Designing a nanobody against a bacterial ribonuclease P protein

The target is the protein component of bacterial ribonuclease P: MIGIKVKGSFRFTKKQRITYPQDFRRVMKLGRRLSSQNFVLFLKRNDHLFHRLGVVIKKEIGPATFRNRMKRYLREFFRLHRHQIKGSYDIILMVKKGCSINRYQEAEEELKKLFVI

The starting nanobody, numbered sequentially along its chain: QVQLQESGGGLVQAGGSLRLSCAASGSTDDILSMGWYRQAPGKQRELVAHSNLLGLTYYADSVKGRFTISRDNAKNTVYLQMNSLKPEDTAVYYCNARTVSPRSGLINYWGQGTQVTVSS

Structure prediction before any mutation:
Amino acid sequence: MIGIKVKGSFRFTKKQRITYPQDFRRVMKLGRRLSSQNFVLFLKRNDHLFHRLGVVIKKEIGPATFRNRMKRYLREFFRLHRHQIKGSYDIILMVKKGCSINRYQEAEEELKKLFVI
Amino acid sequence: QVQLQESGGGLVQAGGSLRLSCAASGSTDDILSMGWYRQAPGKQRELVAHSNLLGLTYYADSVKGRFTISRDNAKNTVYLQMNSLKPEDTAVYYCNARTVSPRSGLINYWGQGTQVTVSS
Repeated sequence: MIGIKVKGSFRFTKKQRITYPQDFRRVMKLGRRLSSQNFVLFLKRNDHLFHRLGVVIKKEIGPATFRNRMKRYLREFFRLHRHQIKGSYDIILMVKKGCSINRYQEAEEELKKLFVI
Repeated sequence: QVQLQESGGGLVQAGGSLRLSCAASGSTDDILSMGWYRQAPGKQRELVAHSNLLGLTYYADSVKGRFTISRDNAKNTVYLQMNSLKPEDTAVYYCNARTVSPRSGLINYWGQGTQVTVSS
């Protein structure tokens, strides 16, 4: 039996999102970064006692349908796996130009390696 | 190309400690994360611990609280401090580096392994 269940603890609430442009700039400028084939991870410790996620997908990455699909993959990954990431961080995931991801599992495999989970 | 050299294995009594080291050389700028797998006789290789350049870490449930991974980025070296060792920790321990490049994607490099034997 596949054990992925949607629970209240897996909900992705509004306060778990990075929304203000100044917060994006702060994390991207002052945080640490790591690149994989298709993603850039920016990471900055925060004081909220929970992780926050920001997603960056520039229009040049692809058509709106592709960009929206990638946004869903990144948010789904965060919903399902954030409790496996120790600490408390502001997390920005950026999709790189030329991204070749076509399925959630491809994104999940790459992101697990990037987050070491 | 990345070359990995492990050291620090050996024979130790249950309850004892060992510290493994793995030094990376070659194209080390491409390393995303480094860590340790282990393989006991007749079993599949399993992930023990990993650490990325940002300090995020993973530990297998069987070693949590007993093993600690750390990195010395200046020396491109990862360490595995193994405390409270048990006979079931007996295995060959392999250093692993995960690298990424714009053209090649994710590539795993492996050390030759170092034997850890825990006697009762």

The structures and binding effects that follow may be plausible, but all are computed and none is measured.

The model cannot place the starting nanobody on the target with any certainty, so binder L53 in CDR2 and N108 in CDR3 have no known partners. What do the swaps L53K and N108E do?

Prediction: Together they are strongly beneficial, and this design becomes the incumbent, the best so far. K53 lies against L34 on a target strand and forms a backbone hydrogen bond with target R32, while E108 finds no lasting partner. K53 is the more obvious contributor, but a backbone bond does not require lysine, and neither swap is tested alone.

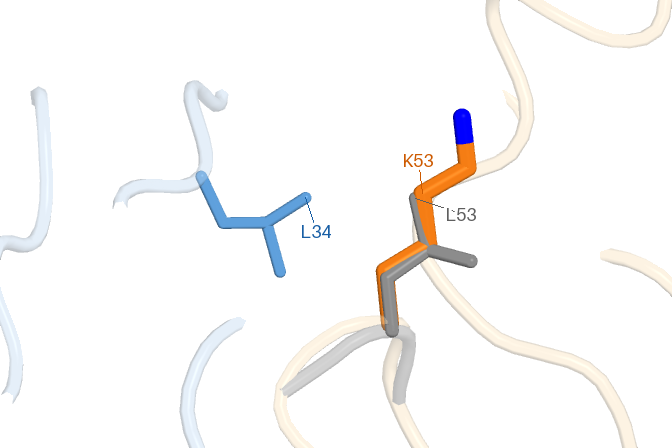
L53K beside target L34, with the old side chain gray, the new one orange and the target's residues blue. In every panel, a dashed line is a polar contact in that particular model; the text goes by what most predictions agree on, which may be fewer bonds.

Binder L32 in CDR1 rests on target L34 and L114, and P102 in CDR3 grazes target Q37. How does a design with L32F and P102H fare?

Prediction: It scores below the incumbent. The nanobody docks differently, with F32 on target L34 and L43, and H102 on target K29 and L30. Perhaps the rings do not suit the earlier arrangement.

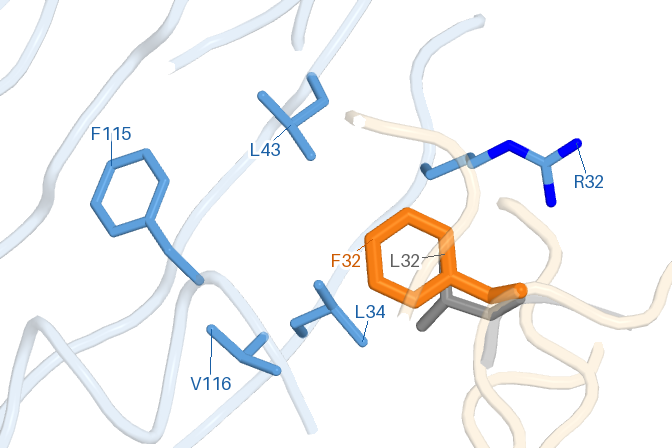
L32F among target R32, L34, L43, F115 and V116, with the old binder laid onto the new pose.

Binder L56 in CDR2 sits against a hydrophobic patch made of target L43, I85, Y89 and F115. What if L56V is paired with L32M, at the leucine touching target L34 and L114?

Prediction: The design is much less likely to bind, by the model, and has no reliable placement. Both new residues are nonpolar, so shape may matter: valine is shorter than leucine, and methionine is unbranched and more flexible.

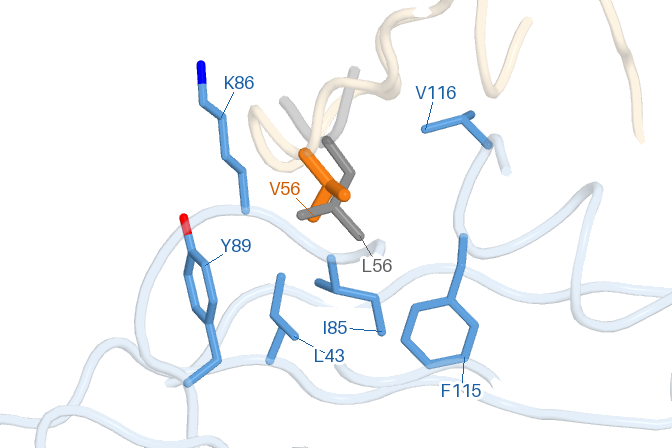
L56V with target L43, I85, K86, Y89, F115 and V116.

Consider L56I on that same patch, together with L106F in CDR3, where the binder's leucine leans on target K113. What follows?

Prediction: The pair is computed to be highly unfavorable. I56 touches target L43, F115 and V116 but not I85 or Y89, and F106 meets E110 and K113 on a target helix. Binder L32 also loses target L114, and binder V100 loses target Q37. Isoleucine's earlier branch or phenylalanine's bulk may be disturbing the wider fit.

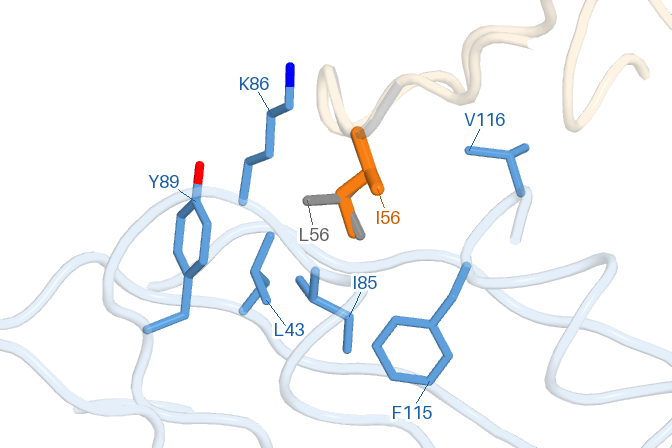
L56I with target L43, I85, K86, Y89, F115 and V116.

Binder Y58 in CDR2 lies on target V116. Where does Y58I leave the design when L56N puts an amide at the hydrophobic patch?

Prediction: It scores far below the incumbent, with no dependable docking. Asparagine is near leucine in size, but burying its polar end is probably costly. The share due to Y58I is unknown.

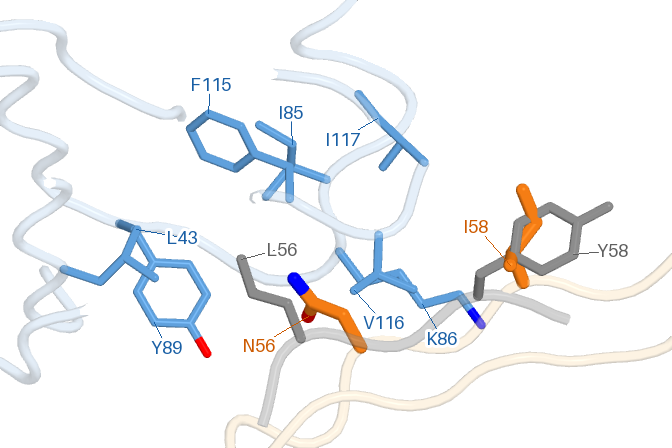
L56N and Y58I with target L43, I85, K86, Y89, F115, V116 and I117.

Binder S33 in CDR1 only brushes target V116, while binder K53 contacts target R32 and L34. What comes of S33R with K53S?

Prediction: The swaps are severely deleterious, and the model no longer settles on a complex. Serine could still make a backbone bond, but it lacks lysine's long carbon chain to cover L34. Arginine, meanwhile, may be too large for position 33.

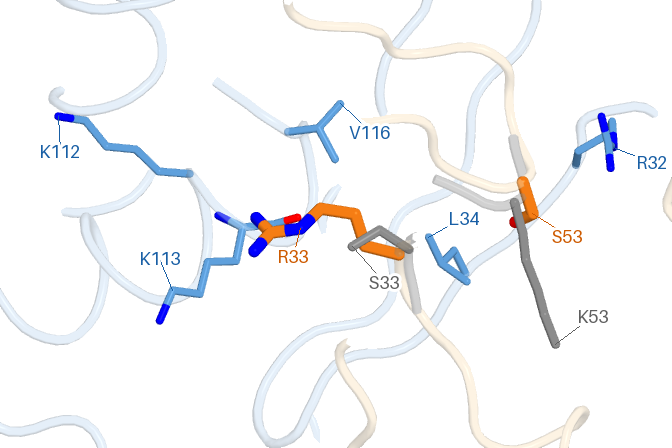
K53S and S33R near target R32, L34, K112, K113 and V116, with the variant laid onto the earlier pose.

Binder L54 in CDR2 nestles among R32, R33, L34, L41 and L43 on the target's strands. How does L54W do alongside Y58I, which replaces the tyrosine on target V116?

Prediction: By the model, binding becomes far less likely, and the position of the nanobody is uncertain. A residue with such close neighbours plausibly has no room to grow into tryptophan, though Y58I could also contribute.

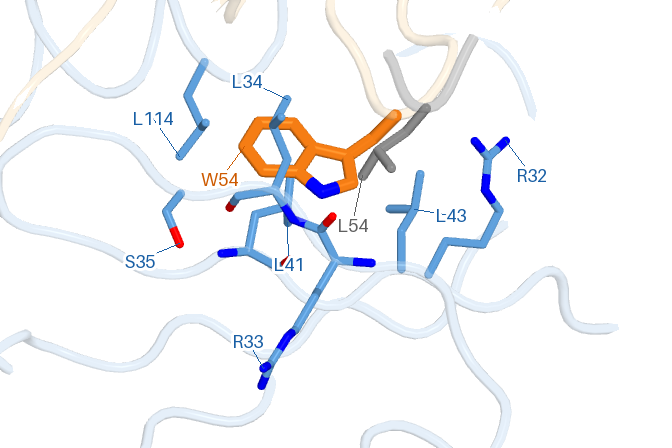
L54W among target R32, R33, L34, S35, L41, L43 and L114, with the variant laid onto the earlier pose.

Binder N52 in CDR2 touches target L34 and hydrogen bonds to the backbone of target L114. What happens with N52G plus L106D, at the leucine beside target K113?

Prediction: The result is very unfavorable, and no clear pose emerges. Glycine has no side chain to supply that bond and may loosen the loop. Aspartate could in principle pair with K113, but it gives up nonpolar contact and would sit near the acidic target E110.

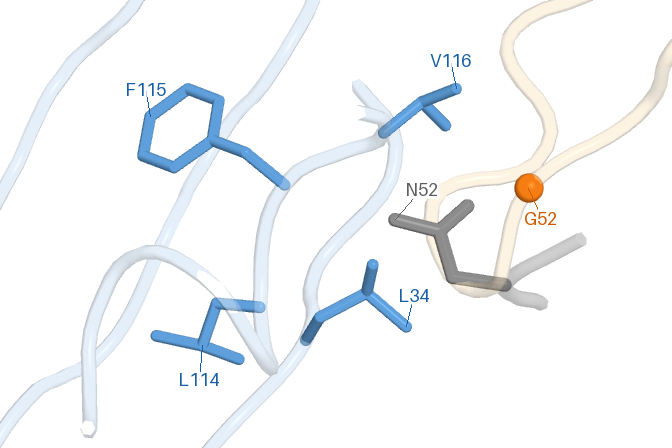
N52G with target L34, L114, F115 and V116.

K53R keeps a positive charge beside target R32 and L34, and L56F keeps a hydrophobic group on target L43, I85, Y89 and F115. What is the effect of the two?

Prediction: This design scores well below the incumbent, by a large margin. Yet R53 keeps the backbone bond and the contact with L34, and F56 keeps leucine's partners while adding target V116. The contacts do not explain the drop; touching the same residues is no guarantee of fitting as well.

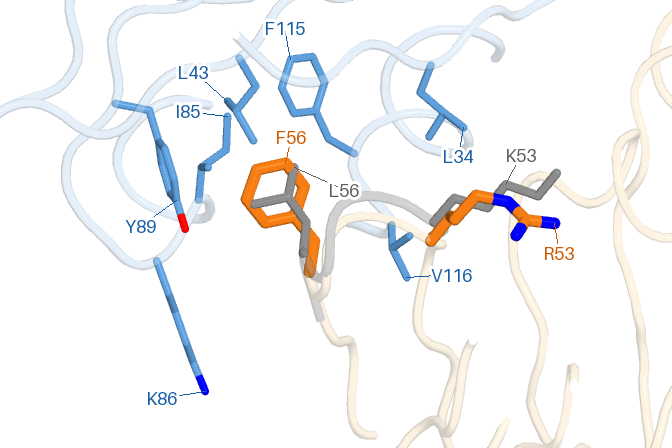
L56F and K53R with target L34, L43, I85, K86, Y89, F115 and V116.

Now take N52G, at the asparagine bonded to target L114, with L54T, at the leucine set into the target's strands. What does the model make of them?

Prediction: They are strongly deleterious, leaving no trustworthy complex. Threonine is shorter and more polar than leucine and probably covers L34, L41 and L43 poorly. Since N52G appears in another design that drops sharply, however, L54T cannot be singled out.

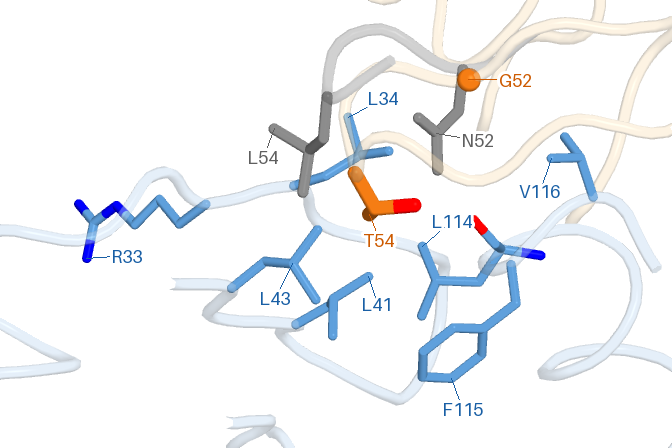
L54T and N52G with target R33, L34, L41, L43, L114, F115 and V116, with the variant laid onto the earlier pose.

Binder Y58 rests on target V116, and its neighbour Y59 makes no regular contact. How do Y58K and Y59H compare with the tyrosines?

Prediction: The new design is more likely to bind, by the model, and takes over as incumbent with both swaps. K58 retains V116 and reaches I117, the target's C-terminal residue, while H59 stays out of contact. Lysine's flexible chain may follow this nonpolar tail better than a ring does, although an indirect effect of H59 remains possible.

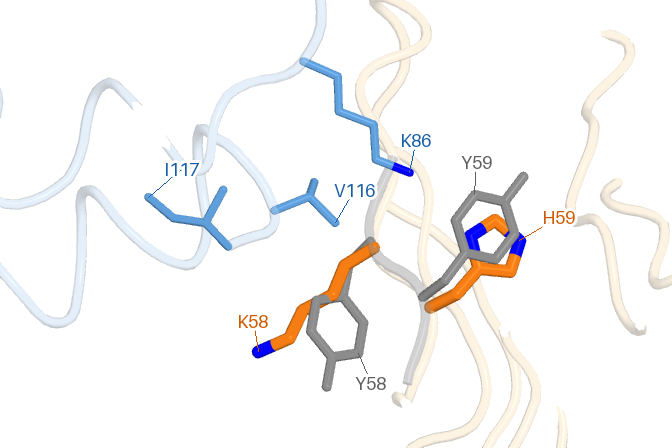
Y58K and Y59H near target K86, V116 and I117.

With binder K58 on target V116 and I117, and binder L32 on target L34 and L114, what do L32I and K58R bring?

Prediction: They are neutral, and the incumbent stays. R58 keeps lysine's partners and adds a hydrogen bond to the backbone of I117, whereas I32 keeps L34 but loses L114. Binder L56 picks up target I85, which it no longer touches in the incumbent, and binder R98 comes close to the like charge of target K113. Gains and losses may simply cancel.

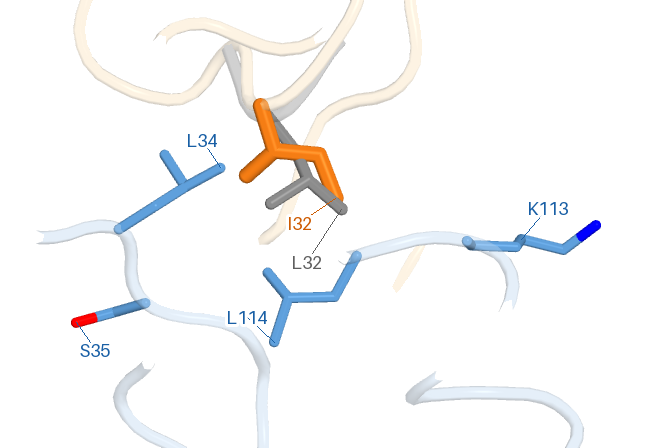
L32I with target L34, S35, K113 and L114.

In CDR3, binder T99 has no consistent partner, and L106 lies against target K113. What about T99V with L106I?

Prediction: The pair is beneficial, and both swaps pass into a new incumbent. I106 still touches K113 and V99 remains off the interface, so the contacts give no explanation. One possibility is that these nonpolar, beta-branched residues steady the loop.

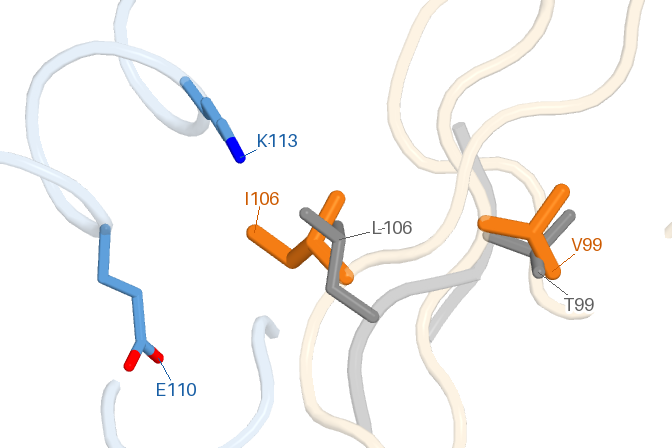
L106I and T99V near target E110 and K113.

Binder L56 now touches target L43, Y89 and F115, and V100 in CDR3 lies on the target loop at S36 and Q37. How do L56P and V100W turn out?

Prediction: The design falls far below the incumbent and cannot be placed reliably. Proline restricts the backbone and has less reach than leucine, while tryptophan may crowd the target loop. Either could be enough.

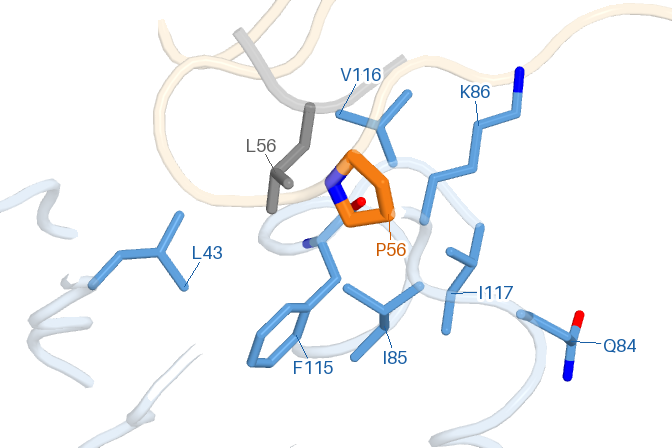
L56P with target L43, Q84, I85, K86, F115, V116 and I117, with the variant laid onto the earlier pose.

S33K changes the serine skimming target V116, and L56R changes the leucine on target L43, Y89 and F115. What do two added positive charges do here?

Prediction: They are computed to be very unfavorable, and the docking becomes uncertain. Arginine would bring a charge onto a hydrophobic patch, and a target rich in lysine and arginine may repel both new residues.

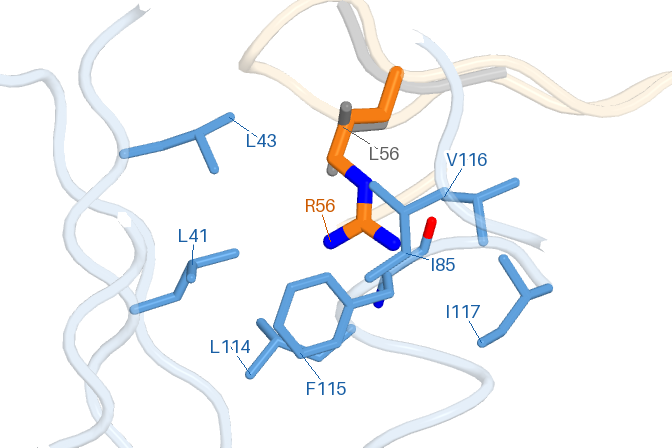
L56R with target L41, L43, I85, L114, F115, V116 and I117, with the variant laid onto the earlier pose.

Binder S51 in CDR2 makes only glancing contact with target V116, as does G105 in CDR3 with target Q37. What results from S51I and G105H?

Prediction: The design is less likely to bind than the incumbent, by the model. I51 still only skims V116, and H105 has no stable partner. The extra bulk buys no new contact, and losing glycine may cost CDR3 a useful bend.

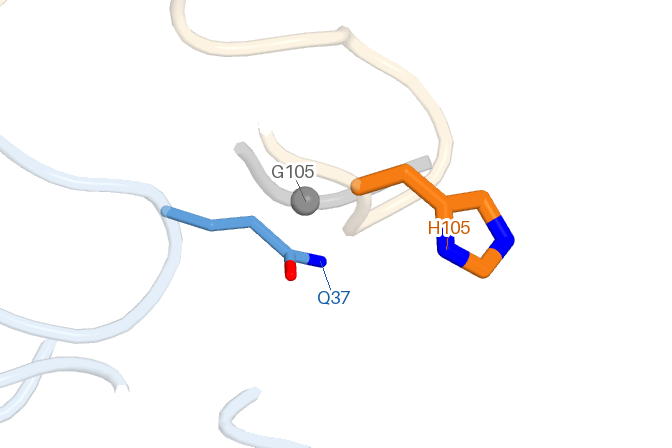
G105H near target Q37.

Binder N52 touches target L34 and V116 and bonds to the backbone of target L114, while R98 in CDR3 has no fixed partner. What is the verdict on N52W with R98E?

Prediction: The swaps are highly deleterious, and no convincing complex forms. Tryptophan, like glycine, probably cannot reproduce asparagine's bond, and it needs much more room. Reversing the charge at 98 could also upset CDR3.

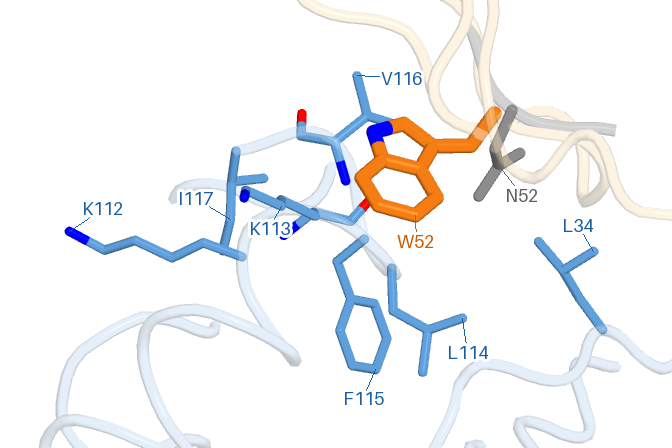
N52W with target L34, K112, K113, L114, F115, V116 and I117, with the variant laid onto the earlier pose.

The best design overall carries L53K, Y58K, Y59H, T99V, L106I and N108E. It scores far above the start, and its predicted interface is confident.

Its sequence is: QVQLQESGGGLVQAGGSLRLSCAASGSTDDILSMGWYRQAPGKQRELVAHSNKLGLTKHADSVKGRFTISRDNAKNTVYLQMNSLKPEDTAVYYCNARVVSPRSGIIEYWGQGTQVTVSS

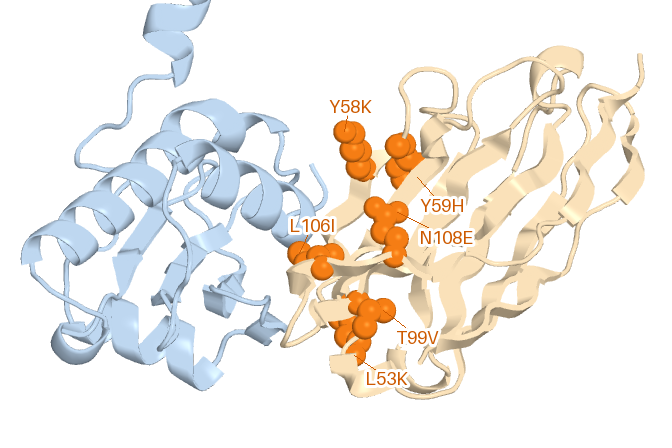
The final complex, with the target pale blue, the binder pale orange and the side chains that differ from the start as orange spheres.

What, then, does this target want? The predictions favor a largely nonpolar interface carried by CDR2, with leucine at binder 54 on the strands around target L34, L41 and L43, and leucine at 56 on target L43, Y89 and F115. They favor asparagine at 52 for its bond to the backbone of target L114, and lysine at 53 along target R32 and L34. At 58 they favor a long, basic side chain on target V116 and I117, either lysine or possibly arginine.

Around this core, the predictions favor medium-sized aliphatic residues on the binder: L32 on target L34, K113 and L114, V100 on target S36 and Q37, and I106 on target K113. They argue against enlarging binder S33, S51 or G105, against new aromatic rings at the main contacts, and against replacing N52, L54 or L56, even conservatively in the case of L56. Because the swaps all come in pairs, these preferences are inferences about each position and not isolated effects.